# Reading an antibody interface with ThiS

The target is ThiS, a sulfur carrier protein from a Myxococcales bacterium. The site is a largely nonpolar patch of strands, bordered by loops and charged side chains. The binder is an antibody Fv with a heavy chain (HC) and a light chain (LC).

Target sequence: MGEAPTDSANAVGVEVEIVVNGDATKLSGSSSVADLLVSLDMSDRRVAVAVNRNIVVRSSYRDVQLASGDRIEILEAVGGG

Starting design: VH: QVQLVESGAEVKKPGSSVKVSCKASGGLFEYDIFSWVRQAPGRGLEWMGRFIQVFDEANYAQNFPGRVTITADKSTSTVYMELRSLTSDDTAVYYCARGGFPLTIDVWGQGTMVTVSS VL: AIRMTQSPSTLSASVGDRVTITCRASQTIRNYLAWYQQKPGKAPKLLIYDANRLQSGVPSRFSGSGSGTEFTLTISSLQPDDFATYYCQQYYNNQPPTFGQGTRLEIK

Co-folded model of the target and the binder:
């Protein structure tokens, strides 16, 4: 999902402005770690996720909400060693 | 708070291997990333590789092709580094370290001196 | 692998001096750079992460700056405890971490 504040005021969900792997990123609507991974097409990838330098386990992805100013780091498994 | 305690100093002959252990306590072991970093006497820091717990996988620096194996034992909260085919150039202090995410190293073990002499 | 080059290799300075150590990356690492301090016989200690963020417990006379390929560590007023070797390290998340070769800060 690219960024875009496409919705009109008043009836629109709040945009969350975050930084993902150093890049500014905007989310709208529900803003969990799970939602971020969907927007990045990474829901089925083997990844490690940290929010503000704290690891978020996969079982918590849907429960951890993102707020503006959050820093997210995503590391994708490379395979092998 | 996380603490890392490494196994004791070792003296090895060329051609042999060494396996250093690093016991972690005081933190969440299963989601940490553990690196091994070595330092030859009078030299700089050299990253050797890491074990990424959530992937159950290691990856390695290119300058140790096939010579390094890094493993973890969750039941004992211990990470291991094995270096094979030792030469005198492998004489160094070997540090285990925990990387916070995103992979910065914020906790270091005390270091294990490995001396390779003929 | 991303090559990290520090300058100078050795720096002589007096207590109270402002000192600057530089680190150059062979390609962009954005702000994924850390600085470490190491004293003889001891493990390194993290000072700065994300190029300019001070690690907890580190004195405020230490600061970092830079992004992309050029980075600096500054000590605003050198103290006796600051004579040590300093290393930069990149941790750009799709690359193996690498260290600079080190800068030894000596008393003049």
């Amino acid at each position: 999902m690219g960024e875009a504040p496409t919705d009109s005021a008043n009836a629109v969900g709040v945009e969350v402005e975050i930084v993902v792997n150093g890049d500014a990123t905007k989310l709208s609507g529900s803003s969990s770690v799970a939602d971020l991974l969907v927007s990045l097409d990474m829901s089925d990838r083997r990844v490690a996720v940290a929010v503000n330098r704290n690891i978020v386990v996969r079982s918590s992805y849907r429960d951890v909400q993102l707020a503006s100013g959050d820093r997210i780091e995503i590391l994708e498994a490379v395979g092998g060693g | 708070q996380v603490q890392l305690v490494e196994s004791g100093a070792e003296v090895k002959k060329p051609g042999s291997s060494v396996k250093v252990s690093c016991k972690a306590s005081g933190g969440l072991f299963e989601y940490d990333i553990f690196s091994w970093v070595r330092q030859a006497p009078g030299r700089g820091l050299e990253w050797m590789g890491r074990f990424i717990q959530v992937f159950d996988e290691a990856n390695y620096a290119q300058n140790f092709p096939g010579r390094v194996t890094i493993t973890a034992d969750k039941s004992t909260s211990t990470v291991y580094m094995e270096l094979r085919s030792l030469t005198s150039d492998d004489t160094a202090v070997y540090y285990c370290a925990r990387g916070g995410f995103p992979l910065t190293i914020d906790v270091w073990g005390q270091g294990t001196m490995v001396t390779v002499s003929s | 692998a991303i090559r990290m080059t520090q300058s100078p290799s050795t720096l002589s300075a007096s207590v109270g001096d402002r000192v600057t150590i530089t680190c150059r990356a062979s390609q962009t690492i954005r702000n994924y750079l850390a600085w470490y301090q190491q004293k003889p016989g001891k493990a390194p200690k993290l000072l700065i992460y994300d190029a300019n963020r001070l690690q907890s417990g580190v004195p405020s006379r230490f600061s970092g700056s830079g992004s992309g390929t050029e980075f600096t560590l500054t000590i605003s007023s050198l103290q006796p405890d600051d004579f040590a070797t300093y290393y930069c390290q990149q941790y750009y998340n799709n690359q193996p971490p690498t260290f600079g070769q080190g800068t030894r800060l000596e008393i003049k």

Numbering is sequential along each chain. Binder residues and edits carry HC or LC, and all other residues belong to the target. Nothing here is measured: the structures are predicted, and each outcome rests on a computed interface score. Each design is built on the best so far, called the current lead, and compared with it.

## The heavy-chain loops and their light-chain neighbours

What happens with HC P102F, in CDR-H3? The design is far superior by the score and becomes the current lead. Proline lies against R53 and E73, while phenylalanine keeps both and also reaches A50 and I55. The larger ring probably covers nonpolar surface that proline leaves open. Elsewhere, HC Y31 gains A48, and HC E57 trades its salt bridge with R46 for packing on A77 and V78.

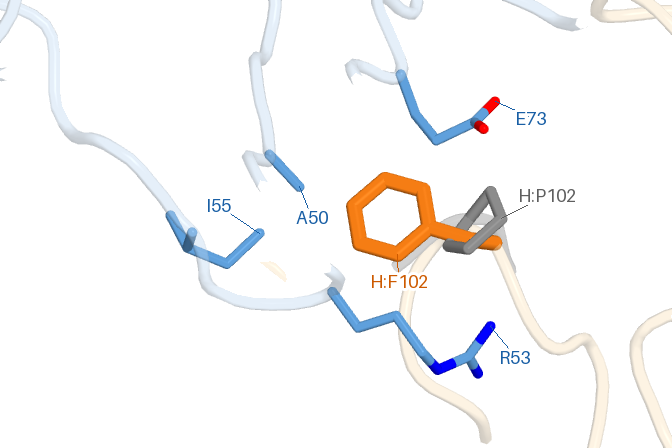
HC P102F beside A50, R53, I55 and E73, with the old side chain gray, the new one orange and target residues blue. The close-ups each come from a single predicted structure, whose polar contacts are dashed; some don't hold up in repeat predictions, and the text doesn't count them.

How do HC Y31W, HC F102D and LC D50T fare together? This design is far inferior, and the model cannot place it reliably. In the current lead, HC Y31 covers A48, I55 and V57, and LC D50 pairs with R53 and R71. Losing those salt bridges could hurt, as could replacing the HC F102 ring with an acid near E73, but no edit is tested alone.

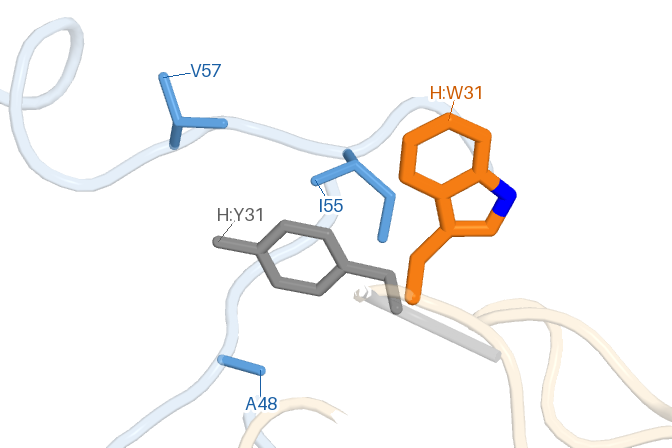
HC Y31W, laid onto the earlier design's pose, with A48, I55 and V57.

What about LC Y92L, in CDR-L3? By the score, it is inferior. Tyrosine only grazes N21 and D23, and leucine makes no lasting contact. Heavy-chain contacts also shift, with HC Y31 losing A48, so the cost may be indirect.

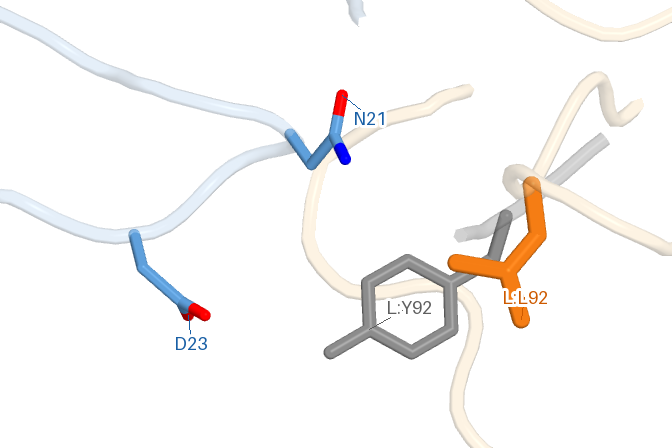
LC Y92L with N21 and D23.

Does HC Y31T change matters in CDR-H1? It gives an inferior design. Where tyrosine rests on A48, I55 and V57, threonine merely brushes the last two. It seems too short to span this nonpolar surface.

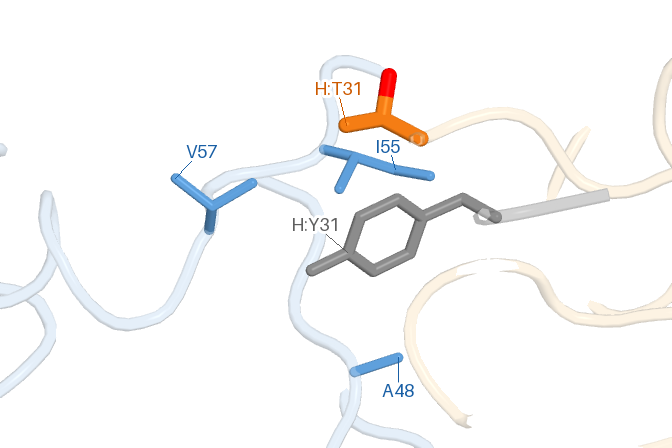
HC Y31T with A48, I55 and V57.

How does CDR-H2 respond to HC F55L? The result is inferior by the score. Leucine keeps the backbone hydrogen bond to R46 and the packing on V47, A48 and A77, but gives up packing on R46, L75 and E76. The broad ring apparently covers ground that a smaller hydrophobic group cannot.

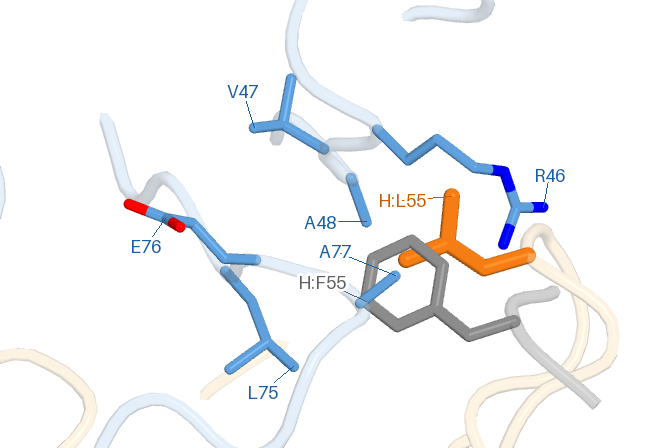
HC F55L with R46, V47, A48, L75, E76 and A77.

And the same swap in CDR-H3, HC F101L? This too is inferior. Leucine retains the ring's partners, A48, V49, A50, E73 and L75, and even adds I55. However, HC Y31 loses A48, HC F102 loses A50, and LC Y32 loses its hydrogen bond to E73. The ring may help hold its neighbours in position.

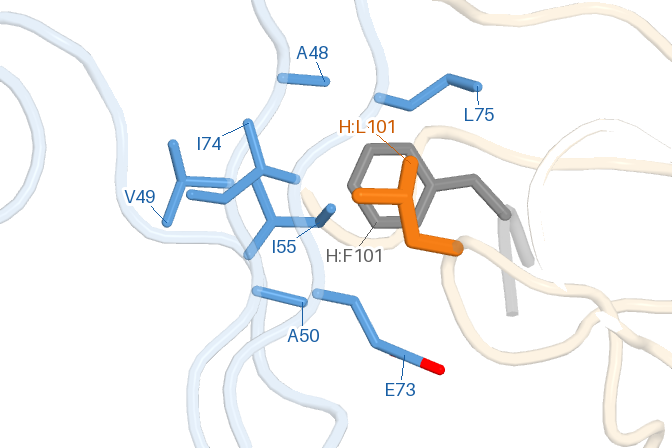
HC F101L with A48, V49, A50, I55, E73, I74 and L75.

What comes of combining HC I33G, HC F55Y and LC Y92H? The score rates the design far inferior, and its placement is uncertain. Beforehand, HC I33 and LC Y92 touch the target only lightly, while HC F55 is closely packed. An added hydroxyl might crowd that spot, or glycine might loosen CDR-H1, but these effects cannot be separated.

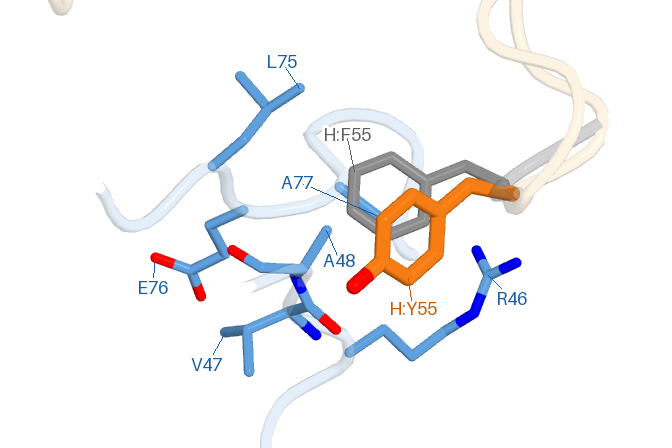
HC F55Y, laid onto the earlier design's pose, with R46, V47, A48, L75, E76 and A77.

Where do HC Y31F, HC I52S and HC F101A leave the design? It is far inferior, with no trustworthy predicted complex. HC I52 and HC F101 both lie on L75 in the current lead, so shrinking them plausibly strips the central packing. The combination says little about HC Y31F alone.

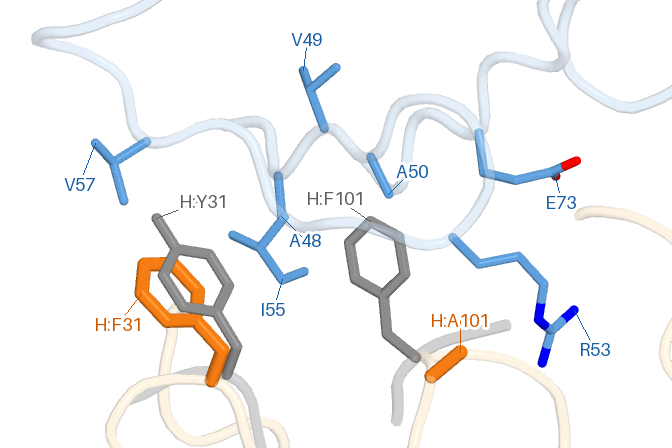
HC F101A and HC Y31F, laid onto the earlier design's pose, with A48, V49, A50, R53, I55, V57 and E73.

## The first loop of each chain

What follows from HC G100F, LC R30Y and LC N31D? This design is superior by the score and takes over as the current lead. LC Y30 lies against G22 and D23, giving up arginine's salt bridge to D23 and hydrogen bond to G22. LC D31 forms a salt bridge with R71, which asparagine hardly reaches. HC position 100 has no stable target contact before or after. The new charge pair is a plausible contributor, though credit belongs to the three edits together.

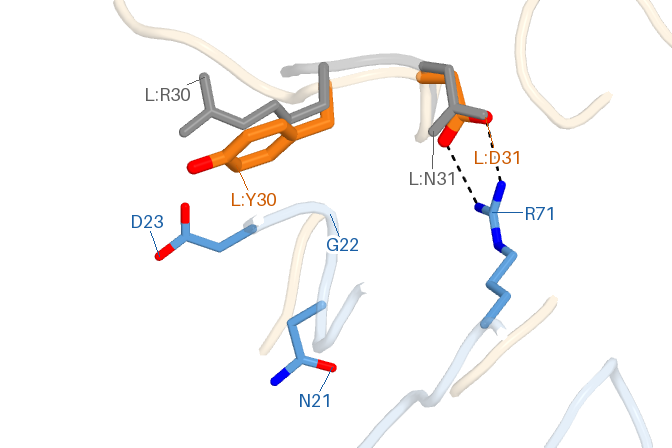
LC R30Y and LC N31D with N21, G22, D23 and R71.

How does HC Y31L compare? It is far inferior by the score. Tyrosine now packs on A48 and I55, whereas leucine holds only I55, and HC F102 slips off A50. Being hydrophobic is apparently not enough here without the ring's reach.

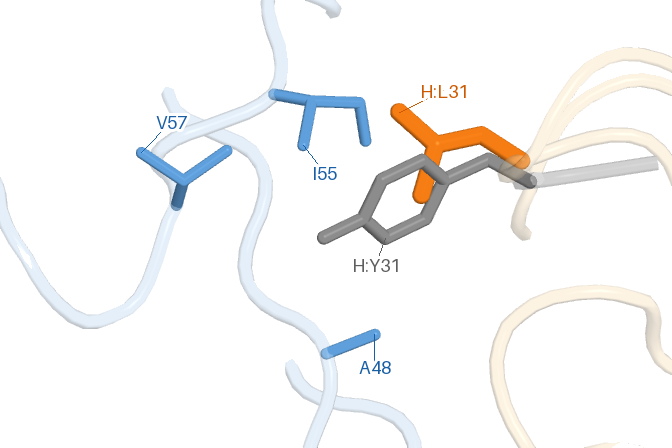
HC Y31L with A48, I55 and V57.

What does LC Y32A do in CDR-L1? The design comes out inferior. Tyrosine packs on N21, R71 and E73 and hydrogen bonds to E73 and the G22 backbone, and alanine keeps none of this. HC F100 gains contact with A50, R53 and I55, without making up the loss. A ring with a hydroxyl appears well suited to this polar edge.

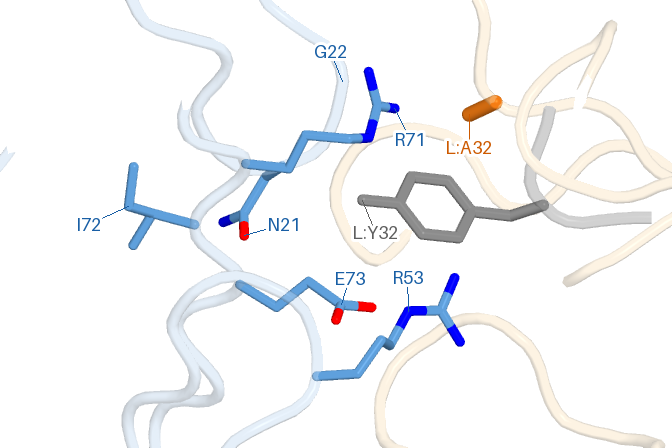
LC Y32A with N21, G22, R53, R71, I72 and E73.

And an acid in CDR-H1, HC Y31E? The score marks it inferior. Glutamate keeps I55 but loses A48, as threonine and leucine do, which again suggests that reach matters. The contacts do not explain why leucine's drop is larger.

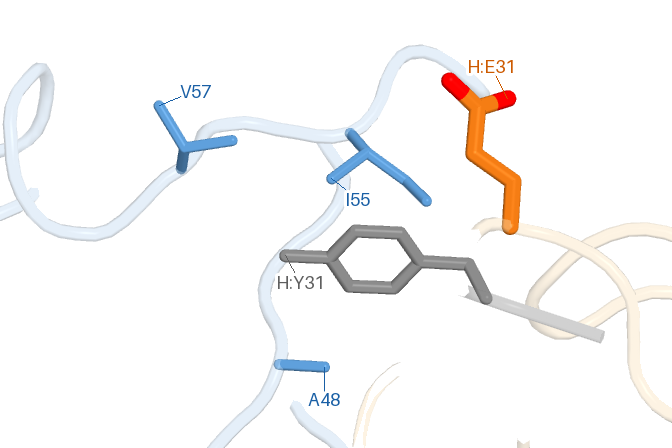
HC Y31E with A48, I55 and V57.

What is the effect of LC Y30H? The two designs are about level, so the current lead stays. Histidine still packs on G22 and hydrogen bonds to its backbone and to D23. These bonds may simply offset the lost packing on D23.

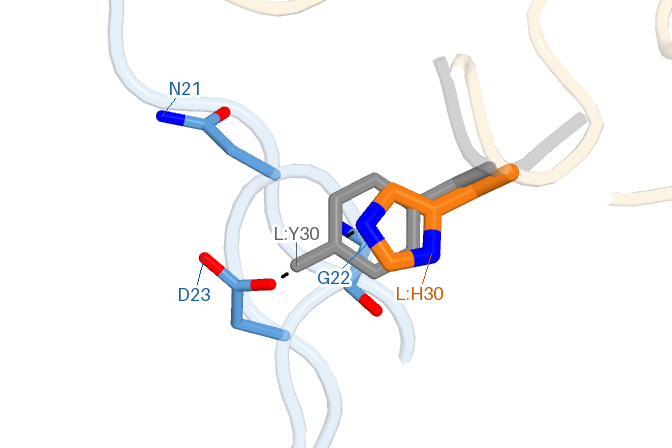
LC Y30H with N21, G22 and D23.

## The central patch and the light-chain rim

How do HC F101T, LC Y30F and LC D50N work as a set? They are inferior by the score. HC T101 abandons the nonpolar patch and only skims E73, LC F30 keeps G22 but loses D23, and LC N50 loses the salt bridge to R53. Any of these losses could contribute.

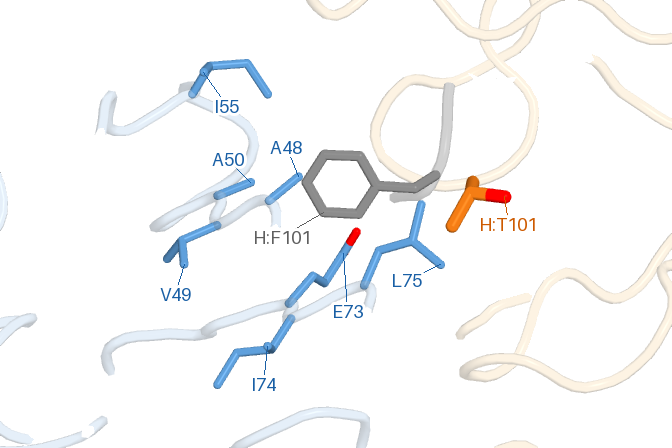
HC F101T with A48, V49, A50, I55, E73, I74 and L75.

What does LC Y92L do on the present background? Here it is superior, and the design becomes the current lead. Both side chains just graze N21, so direct contact does not explain the gain. Nearby, LC N94 recovers a hydrogen bond to the I74 backbone, hinting at a shift in the loop, while LC R53 moves close to target R53. Since this edit was inferior earlier, its effect seems to depend on the surrounding residues.

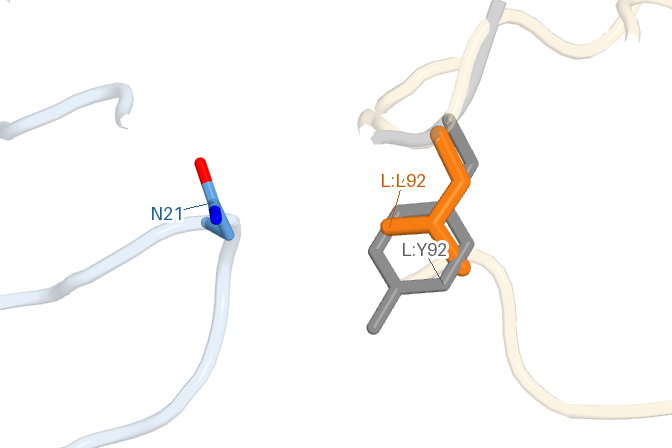
LC Y92L with N21.

Does LC R53S, in CDR-L2, make a difference? The score is essentially unchanged, and the edit is not kept. Serine removes the positive charge near target R53 and makes no lasting contact itself. Any repulsion between the arginines is probably weak.

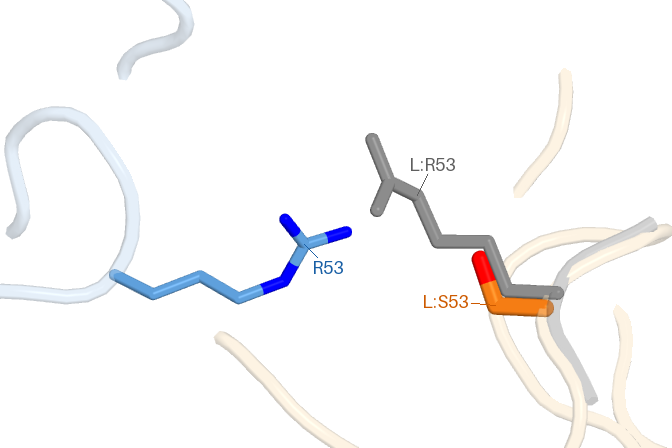
LC R53S with target R53.

What about a longer acid, LC D50E? It is comparable by the score, and the current lead stands. Glutamate preserves the salt bridges to R53 and R71 and adds packing on R71. Either length seems able to serve these flexible arginines.

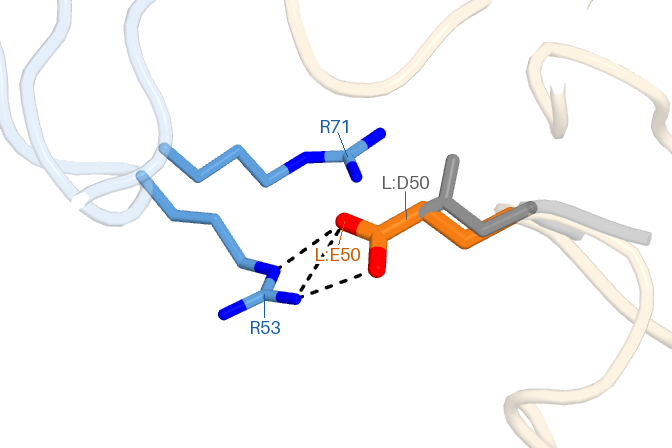
LC D50E with target R53 and R71.

## What this target wants

The best design carries HC G100F, HC P102F, LC R30Y, LC N31D and LC Y92L. It is far superior to the start by the score, and its interface is predicted with confidence.

Final design: VH: QVQLVESGAEVKKPGSSVKVSCKASGGLFEYDIFSWVRQAPGRGLEWMGRFIQVFDEANYAQNFPGRVTITADKSTSTVYMELRSLTSDDTAVYYCARGFFFLTIDVWGQGTMVTVSS VL: AIRMTQSPSTLSASVGDRVTITCRASQTIYDYLAWYQQKPGKAPKLLIYDANRLQSGVPSRFSGSGSGTEFTLTISSLQPDDFATYYCQQYLNNQPPTFGQGTRLEIK

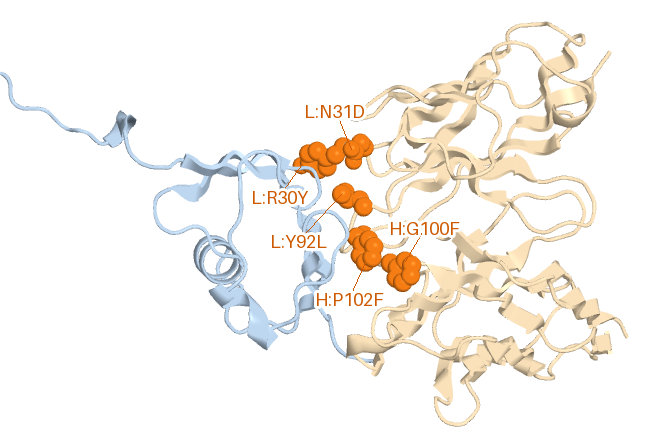
The whole final complex, with the target pale blue, the binder pale orange and the side chains that differ from the start as orange spheres.

The predictions favor aromatic rings over the nonpolar patch: HC Y31 on A48 and I55, HC F55 from R46 to A77, HC F101 across A48, V49, A50 and L75, and HC F102 on A50 and I55. At the polar edge, they favor LC Y32, which both packs and hydrogen bonds. The best design also meets R53 and R71 with acids at LC positions 31 and 50, although their individual worth is not isolated.

There is latitude on the rim, where LC position 30 accepts tyrosine or histidine, LC 50 either acid, and LC 53 arginine or serine. LC position 92 needs judging in context. Above all, the predictions argue against replacing the main interface rings with smaller or non-aromatic side chains, even one as hydrophobic as leucine.